# Tuning a minibinder against HsaB

The target is HsaB, the reductase subunit of a flavin-dependent monooxygenase from Pseudomonadota.

Target sequence: MHHDFDRQALKKAFGGFPSGVTVVTTCRGETPVGFTVSSFTSVSLTPPLLLFCIDKGSDNIDTYRDADHFAVNVLAHDHANLSNRFATDMENRFDGVDWEMSALGNPLISGAVSQFDCTTHDIVDAGDHLIIIGLVVALDSNDTTSLGYYRGRYLELNA

Starting minibinder, 86 residues: NEEIEELEEAAEEMLEENKDELDEEELEDLEEFFDGLIKKFKKDNSEDGSGSFFMVNYDDLEIVKEIMKDEIEEILEKKKAKKKKQ

Modelled complex:
């Protein structure tokens, strides 16, 4: 079946929904891995579940597909640089980033609004992406404001 | 194409304008970041589906230029804060 919109029209329509920004982290062996994700969603309170989506063509797809655990780091209002850093193809993404290892072995970004330490609960094949669902086993949060994202621009969220 | 050439020129100009305030390691890190941004701009404007919208999307020329400028400003602000603590 054909549809009457193209890829750009779809991207523009998707962009009408404002979001937060996260960095999803794990390790490949002892090496920290992370990438910027705007497709984070809270899923369930009982059990405590969240999800994010990752492109099957991502360089890190096998790392996240095979990971037994990962962390979701909700970025703060002053973290646009971290968002950009974890969204670009760099060898030294974690250089200069203030982070510490979680009990599950996931990098936790210091100063994030929320840190969710997760075990992988389920993975759903969804077209050109995987949906990765996490069971939250530990969390931390603070009162700073979040980084917003809307139509390609970061937003300063002020209360 | 023309937009990519404009980004490459903007990156070179920004590096040259700030080279006296940045050390060699900072300049090399910034060059790698700018190269990564330009590569992602190409992917996000591709029709072959290689771009990833669900990360963040870098398909707008002026936004990418702003990101380049903001990264330089962030590095300079961190240097000021470090000097005040010392």
């Amino acid at each position: 079946m054909h549809h009457d919109f193209d890829r750009q029209a779809l991207k523009k329509a998707f962009g009408g929904f404002p979001s937060g920004v996260t960095v999803v982290t794990t390790c490949r062996g002892e090496t920290p891995v992370g990438f910027t994700v705007s497709s984070f969603t809270s899923v369930s309170l009982t059990p405590p579940l969240l999800l994010f989506c990752i492109d099957k063509g991502s360089d890190n797809i096998d790392t996240y597909r095979d990971a037994d655990h990962f962390a979701v780091n909700v970025l703060a209002h002053d973290h646009a640089n971290l968002s950009n850093r974890f969204a670009t193809d760099m060898e030294n993404r974690f250089d200069g980033v203030d982070w510490e290892m979680s009990a599950l072995g996931n990098p936790l970004i210091s100063g994030a609004v929320s840190q969710f330490d997760c075990t992988t609960h389920d993975i759903v094949d969804a077209g050109d992406h995987l949906i990765i669902i996490g069971l939250v086993v530990a969390l931390d949060s603070n009162d700073t404001t979040s980084l917003g994202y809307y139509r390609g621009r970061y937003l300063e969220l002020n209360a | 194409n023309e937009e990519i050439e404009e980004l490459e020129e903007a990156a070179e100009e920004m590096l040259e304008e700030n080279k006296d305030e940045l050390d060699e390691e900072e300049l090399e890190d910034l060059e790698e970041f700018f190269d990564g941004l330009i590569k992602k701009f190409k992917k996000d404007n591709s029709e072959d589906g290689s771009g990833s919208f669900f990360m963040v999307n870098y398909d707008d020329l002026e936004i990418v230029k702003e990101i380049m400028k903001d990264e330089i400003e962030e590095i300079l602000e961190k240097k000021k804060a470090k000097k005040k603590k010392q």

The site has two main parts. The binder's second and third helices rest against target residues N81 to N92, with the third also reaching target R153. The long loop between them pairs its backbone with target S38 and S39 and passes target K11, F14, D55 and H129.

All structures here are modeled, and every verdict on binding is a prediction drawn from them, not a measurement. Each round makes two replacements in the incumbent, the best design so far.

## Round 1: G49Q/S52K

What do longer polar side chains do in the loop? G49Q/S52K is a poorer predicted binder. Binder S52 originally rests against target D55, which G49 only grazes. Lysine might seem to suit that acidic neighbor, but the variant cannot be placed reliably, so the cause is unclear.

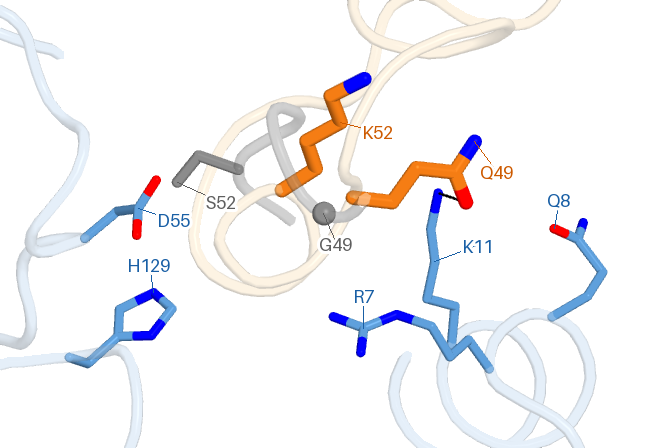
G49Q/S52K near target R7, K11 and D55, with old side chains gray, new ones orange and target residues blue. In every panel, a dashed line is a polar contact in that particular model; the discussion ignores those that don't recur across predictions.

## Round 2: K40F/Y58W

How does added aromatic bulk fare? K40F/Y58W is computed to be strongly unfavorable. In the incumbent, both positions touch target A87, and binder Y58 hydrogen-bonds to target N84. No dependable pose emerges for the variant; crowding around A87 is one possible reason.

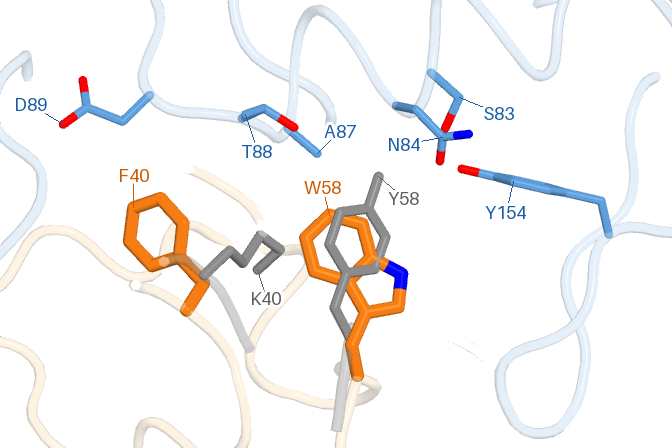
K40F/Y58W beside target N84, A87 and T88.

## Round 3: E47Q/F53Y

What about trading away a charge and adding a hydroxyl? E47Q/F53Y leaves predicted binding about the same. Tyrosine keeps the contacts with target K11 and F14 and adds hydrogen bonds to the backbone of target F14 and G15, while position 47 stays peripheral. Binder M55 loses its bonds to target S38, perhaps offsetting the gain. The starting design stays.

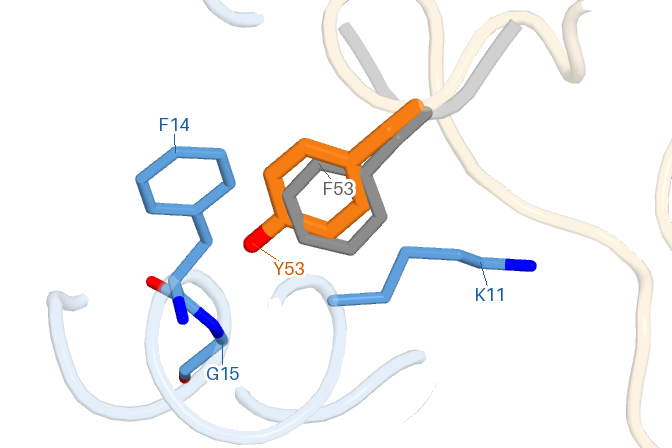
F53Y with target K11, F14 and G15.

## Round 4: F33E/G49A

Does an acid suit the second helix, alongside alanine in the loop? F33E/G49A is a far poorer predicted binder, with no trustworthy pose. Binder F33 had nestled among target N84, T88 and M90, where burying a charge is probably costly, though G49A could also contribute.

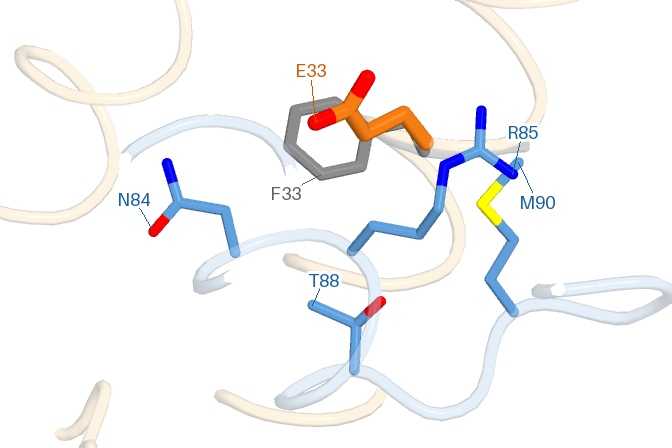
F33E among target N84, R85, T88 and M90.

## Round 5: M55L/E66W

What happens with leucine in the loop and tryptophan on the third helix? M55L/E66W is computed to be highly unfavorable. Binder M55 had touched target F35 and A87, and E66 had formed a salt bridge with target R153. Tryptophan cannot make that bridge, but the new pose is uncertain and either replacement could be responsible.

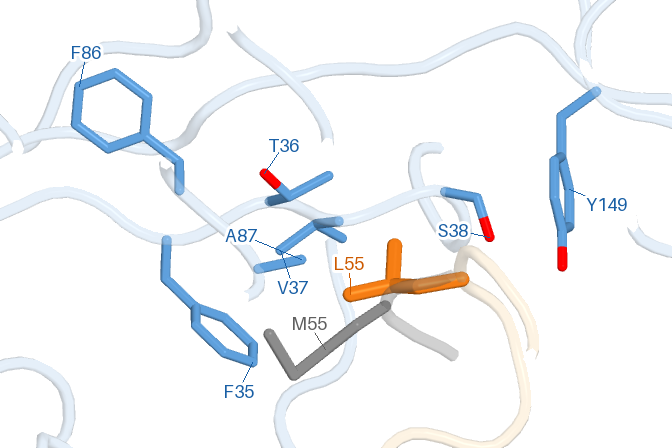
M55L near target F35, S38 and A87.

## Round 6: G49D/M55G

What if the loop gains an acid and sheds a side chain? G49D/M55G is a better predicted binder and becomes the incumbent. Where glycine made only glancing contact, D49 leans on target R7 and forms a salt bridge with target K11. Binder G55 gives up methionine's packing but retains a backbone hydrogen bond to target S38, and neighboring V56 now reaches target Y154. Charge pairing and a more pliable backbone may both help.

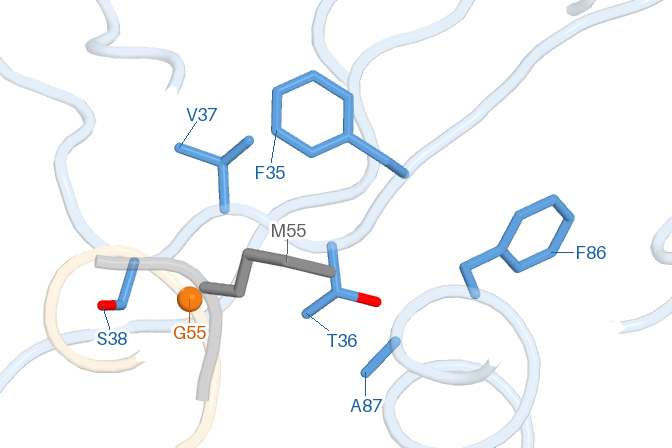
M55G near target F35, S38 and A87.

## Round 7: F33M/L37D

How do methionine and aspartate sit on the second helix? F33M/L37D gives a far poorer predicted binder. Both original residues touch target T88, and the variant has no reliable placement. Removing a ring and adding a charge plausibly disrupts this nonpolar face of the helix.

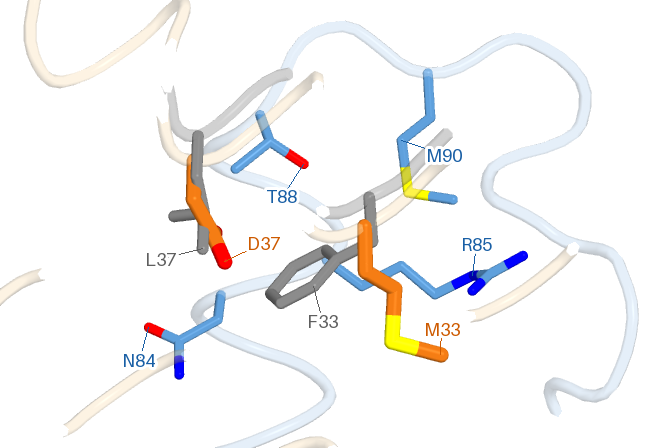
F33M/L37D laid onto the earlier pose, beside target N84, T88 and M90.

## Round 8: Y58F/E71M

What comes of making two side chains less polar? Y58F/E71M is computed to be favorable, and both replacements carry forward. Binder F58 loses tyrosine's hydrogen bond to target N84 and its contact with target T88, yet still lies against N84 and A87. M71 settles against target N81, which glutamate hardly reached, and binder D70 gains a backbone hydrogen bond there. Closer packing may outweigh the lost bond.

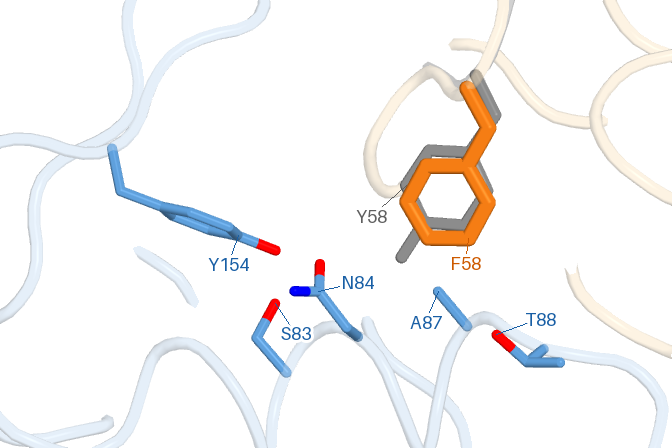
Y58F beside target N84, A87 and T88.

## Round 9: F33W/G55T

How do larger residues fare at positions 33 and 55? F33W/G55T is a poorer predicted binder. Tryptophan holds on to target R85 and M90 but loses N84 and T88, and binder D29 loses its salt bridge to R85. Threonine adds contacts with target F35 and T36, so extra contact alone is no guarantee of improvement.

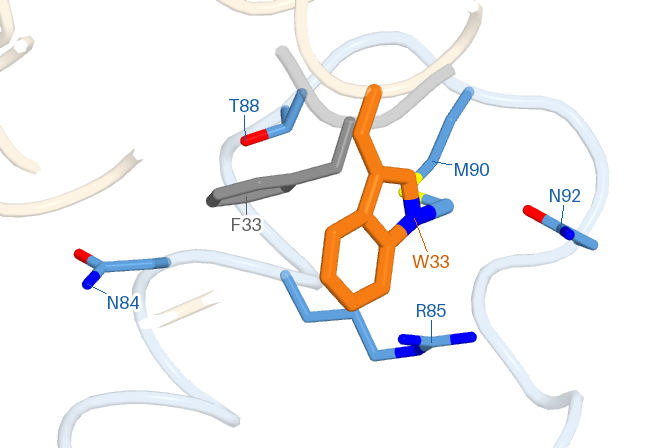
F33W with target N84, R85, T88 and M90.

## Round 10: D44N/F54E

What if one acid is neutralized and another replaces a loop ring? D44N/F54E is a better predicted binder and takes over as incumbent. Binder F54 had touched target F14, S39 and H129. Glutamate preserves the backbone pairing with target S38 and S39 and adds hydrogen bonds to target H129 and the backbone of target D55. Position 44 has no lasting contact before or after, so E54's polar fit is the likelier explanation, though it is not tested alone.

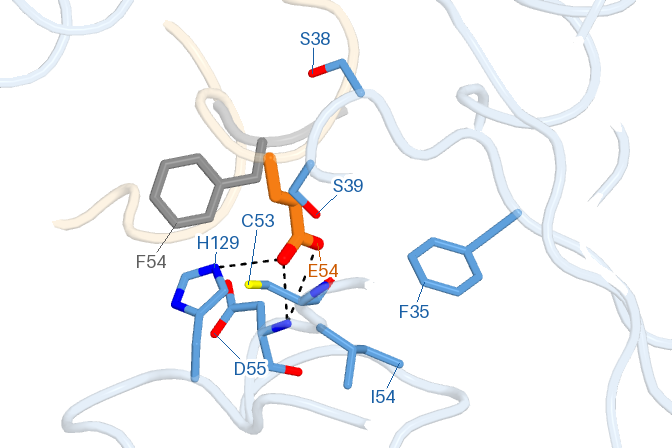
F54E among target S38, S39, D55 and H129.

## Round 11: D49L/F53Y

How does the loop respond to leucine and tyrosine? D49L/F53Y is computed to be roughly neutral and is not kept. Leucine forfeits the salt bridge to target K11. Meanwhile, Y53 touches K11 and makes backbone hydrogen bonds to target D55 and H129, which may compensate.

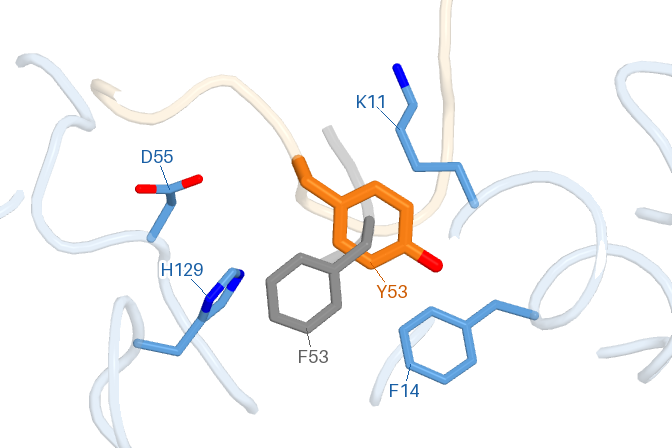
F53Y near target K11, F14, D55 and H129, with the old binder laid onto the new pose.

## Round 12: F53I/I63V

What does trimming two hydrophobic residues do? With F53I/I63V, predicted binding hardly moves, and the incumbent stays. Isoleucine covers target F14 and H129 as the ring did, and also meets target K11. Valine only brushes target G152 and R153, where I63 had packed, apparently at little cost.

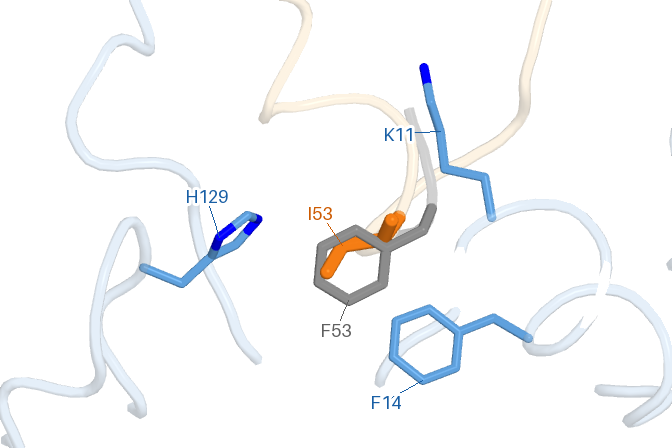
F53I with target K11, F14 and H129.

## Round 13: L37G/D70Q

What about glycine in one helix and glutamine in the next? L37G/D70Q is computed to be strongly unfavorable. Local contacts do not explain this: G37 gains a backbone hydrogen bond to target T88, and Q70 keeps one to target N81. Glycine may loosen the second helix, whose E32 and K40 lose contacts with target E91 and D89.

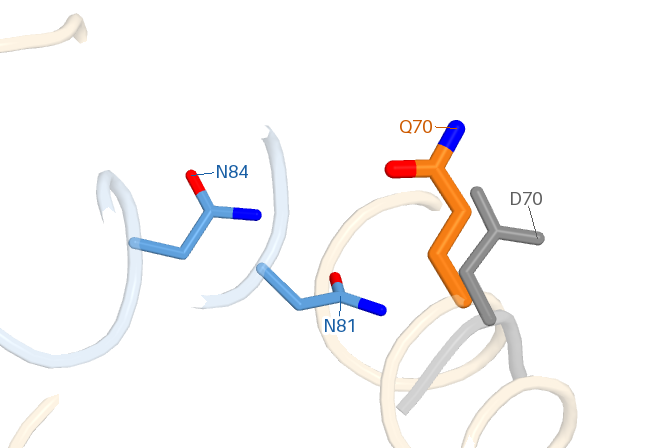
D70Q beside target N81 and N84.

## Round 14: D49R/D70M

What follows from exchanging two aspartates for longer residues? D49R/D70M is a much poorer predicted binder. Position 49 switches its salt bridge from target K11 to target D55, and M70 adds packing against target N81. Binder F58 loses contact with target N84, but the contacts offer no clear account of so large a drop.

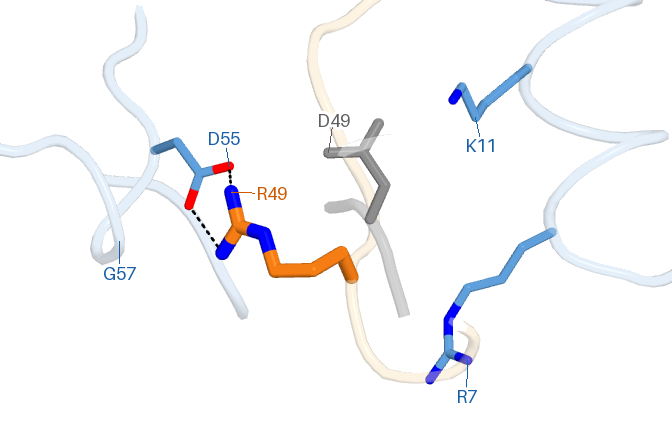
D49R near target R7, K11 and D55.

## Round 15: F33I/E74R

How do the helices take a branched residue and a charge reversal? F33I/E74R is computed to be unfavorable. Isoleucine reaches only target M90, whereas phenylalanine also spanned target N84, R85 and T88. R74 touches target A80 and N81 but lacks glutamate's hydrogen bond to N81. Either loss could matter.

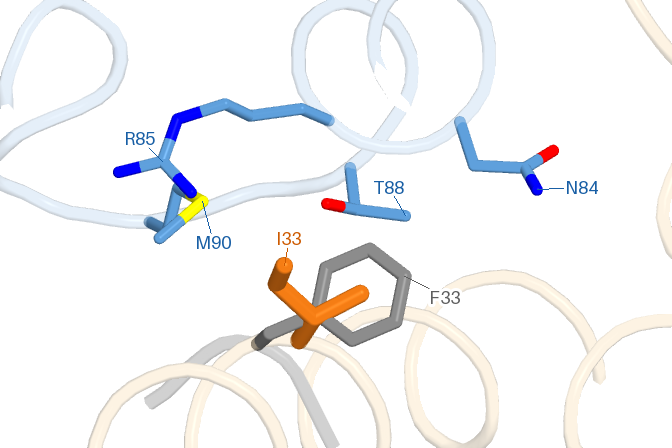
F33I among target N84, R85, T88 and M90.

## Round 16: K40L/E54V

What if two charged contacts turn hydrophobic? K40L/E54V is a poorer predicted binder. Leucine exchanges a salt bridge with target D89 for packing against target A87 and T88. Valine maintains the backbone pairing but drops glutamate's hydrogen bonds to target D55 and H129, consistent with a polar preference here.

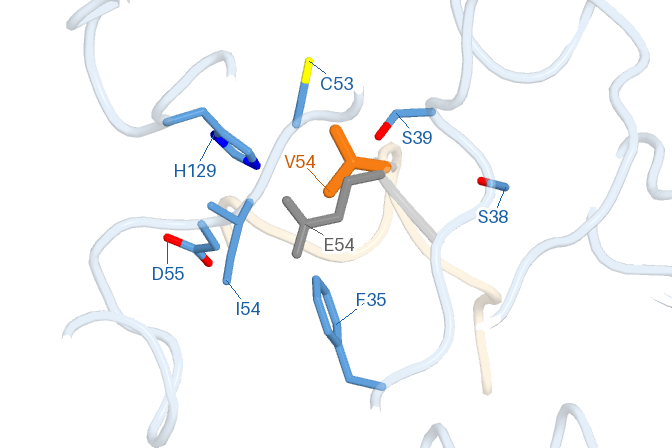
E54V with target S38, S39, D55 and H129.

## Round 17: E32F/F53I

What about adding a ring to the helix and taking one from the loop? E32F/F53I is about level with the incumbent in predicted binding and is not adopted. F32 still touches target M90, though the hydrogen bonds to target E91 and N92 disappear, suggesting they are dispensable. I53 again covers target F14 and H129.

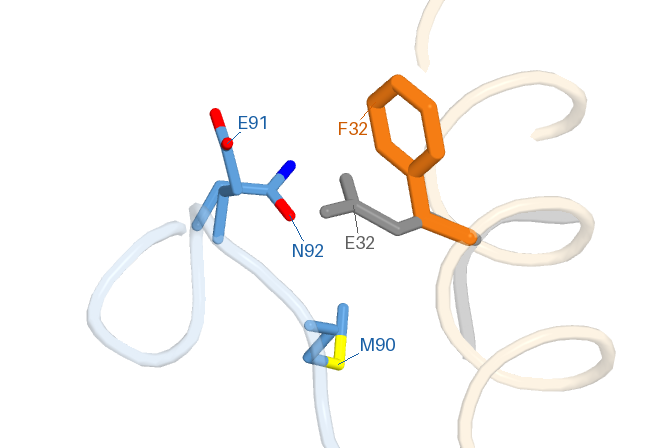
E32F beside target M90, E91 and N92.

## Round 18: D49L/I63A

How does leucine at 49 combine with alanine at 63? D49L/I63A is computed to be highly unfavorable. The salt bridge to target K11 and the packing against target G152 and R153 vanish, as does binder E66's bridge to R153. D49L is tolerated in round 11, which casts suspicion on I63A, although F53Y may mask a cost there.

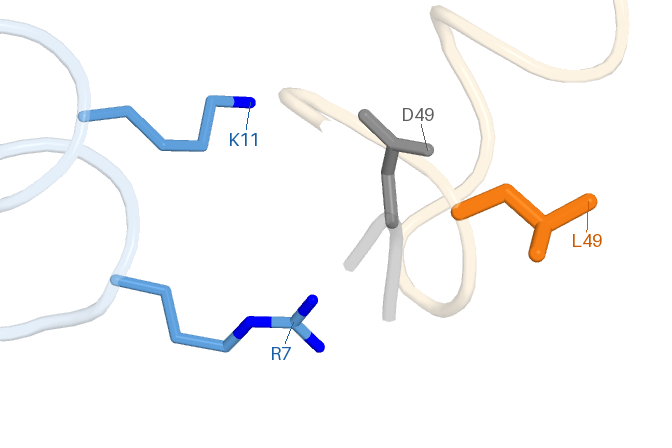
D49L near target R7 and K11.

## The final design: D44N/G49D/F54E/M55G/Y58F/E71M

The best design combines the replacements from rounds 6, 8 and 10. It is a far better predicted binder than the start, and its interface is modeled with confidence.

Final sequence: NEEIEELEEAAEEMLEENKDELDEEELEDLEEFFDGLIKKFKKNNSEDDSGSFEGVNFDDLEIVKEIMKDMIEEILEKKKAKKKKQ

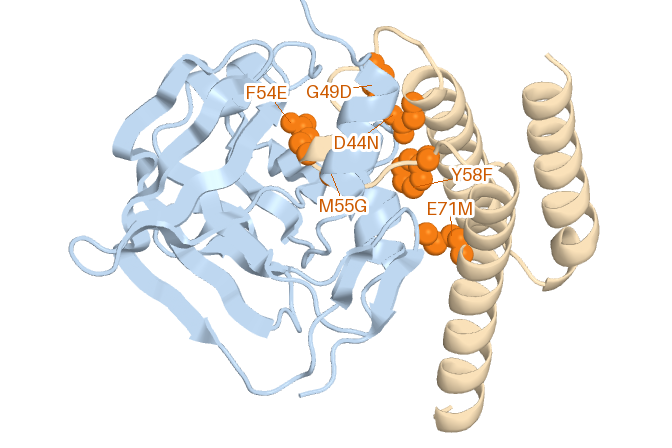
The final complex, with HsaB pale blue, the binder pale orange and side chains that differ from the start as orange spheres.

## What HsaB wants from a binder

The predictions favor a loop that pairs its backbone with target S38 and S39. Because replacements come in pairs, the side-chain preferences are inferences: glutamate at binder position 54 for target H129 and the D55 backbone, glycine at 55, and aspartate at 49 facing target K11. Position 53 accepts phenylalanine, tyrosine or isoleucine against target F14.

Elsewhere, the models favor phenylalanine at binder position 33, spanning target N84 to M90, another at 58 against target N84 and A87, and methionine at 71 against target N81. Isoleucine or valine suits position 63, and binder K40 and E66 supply opposite charges for target D89 and R153.

The changes to avoid, by these predictions, are replacing binder F33, putting glycine or aspartate at 37, reversing the charge at 49 and shrinking 63 to alanine. Both variants that replace binder D70 also fare badly, so that aspartate is safest left in place.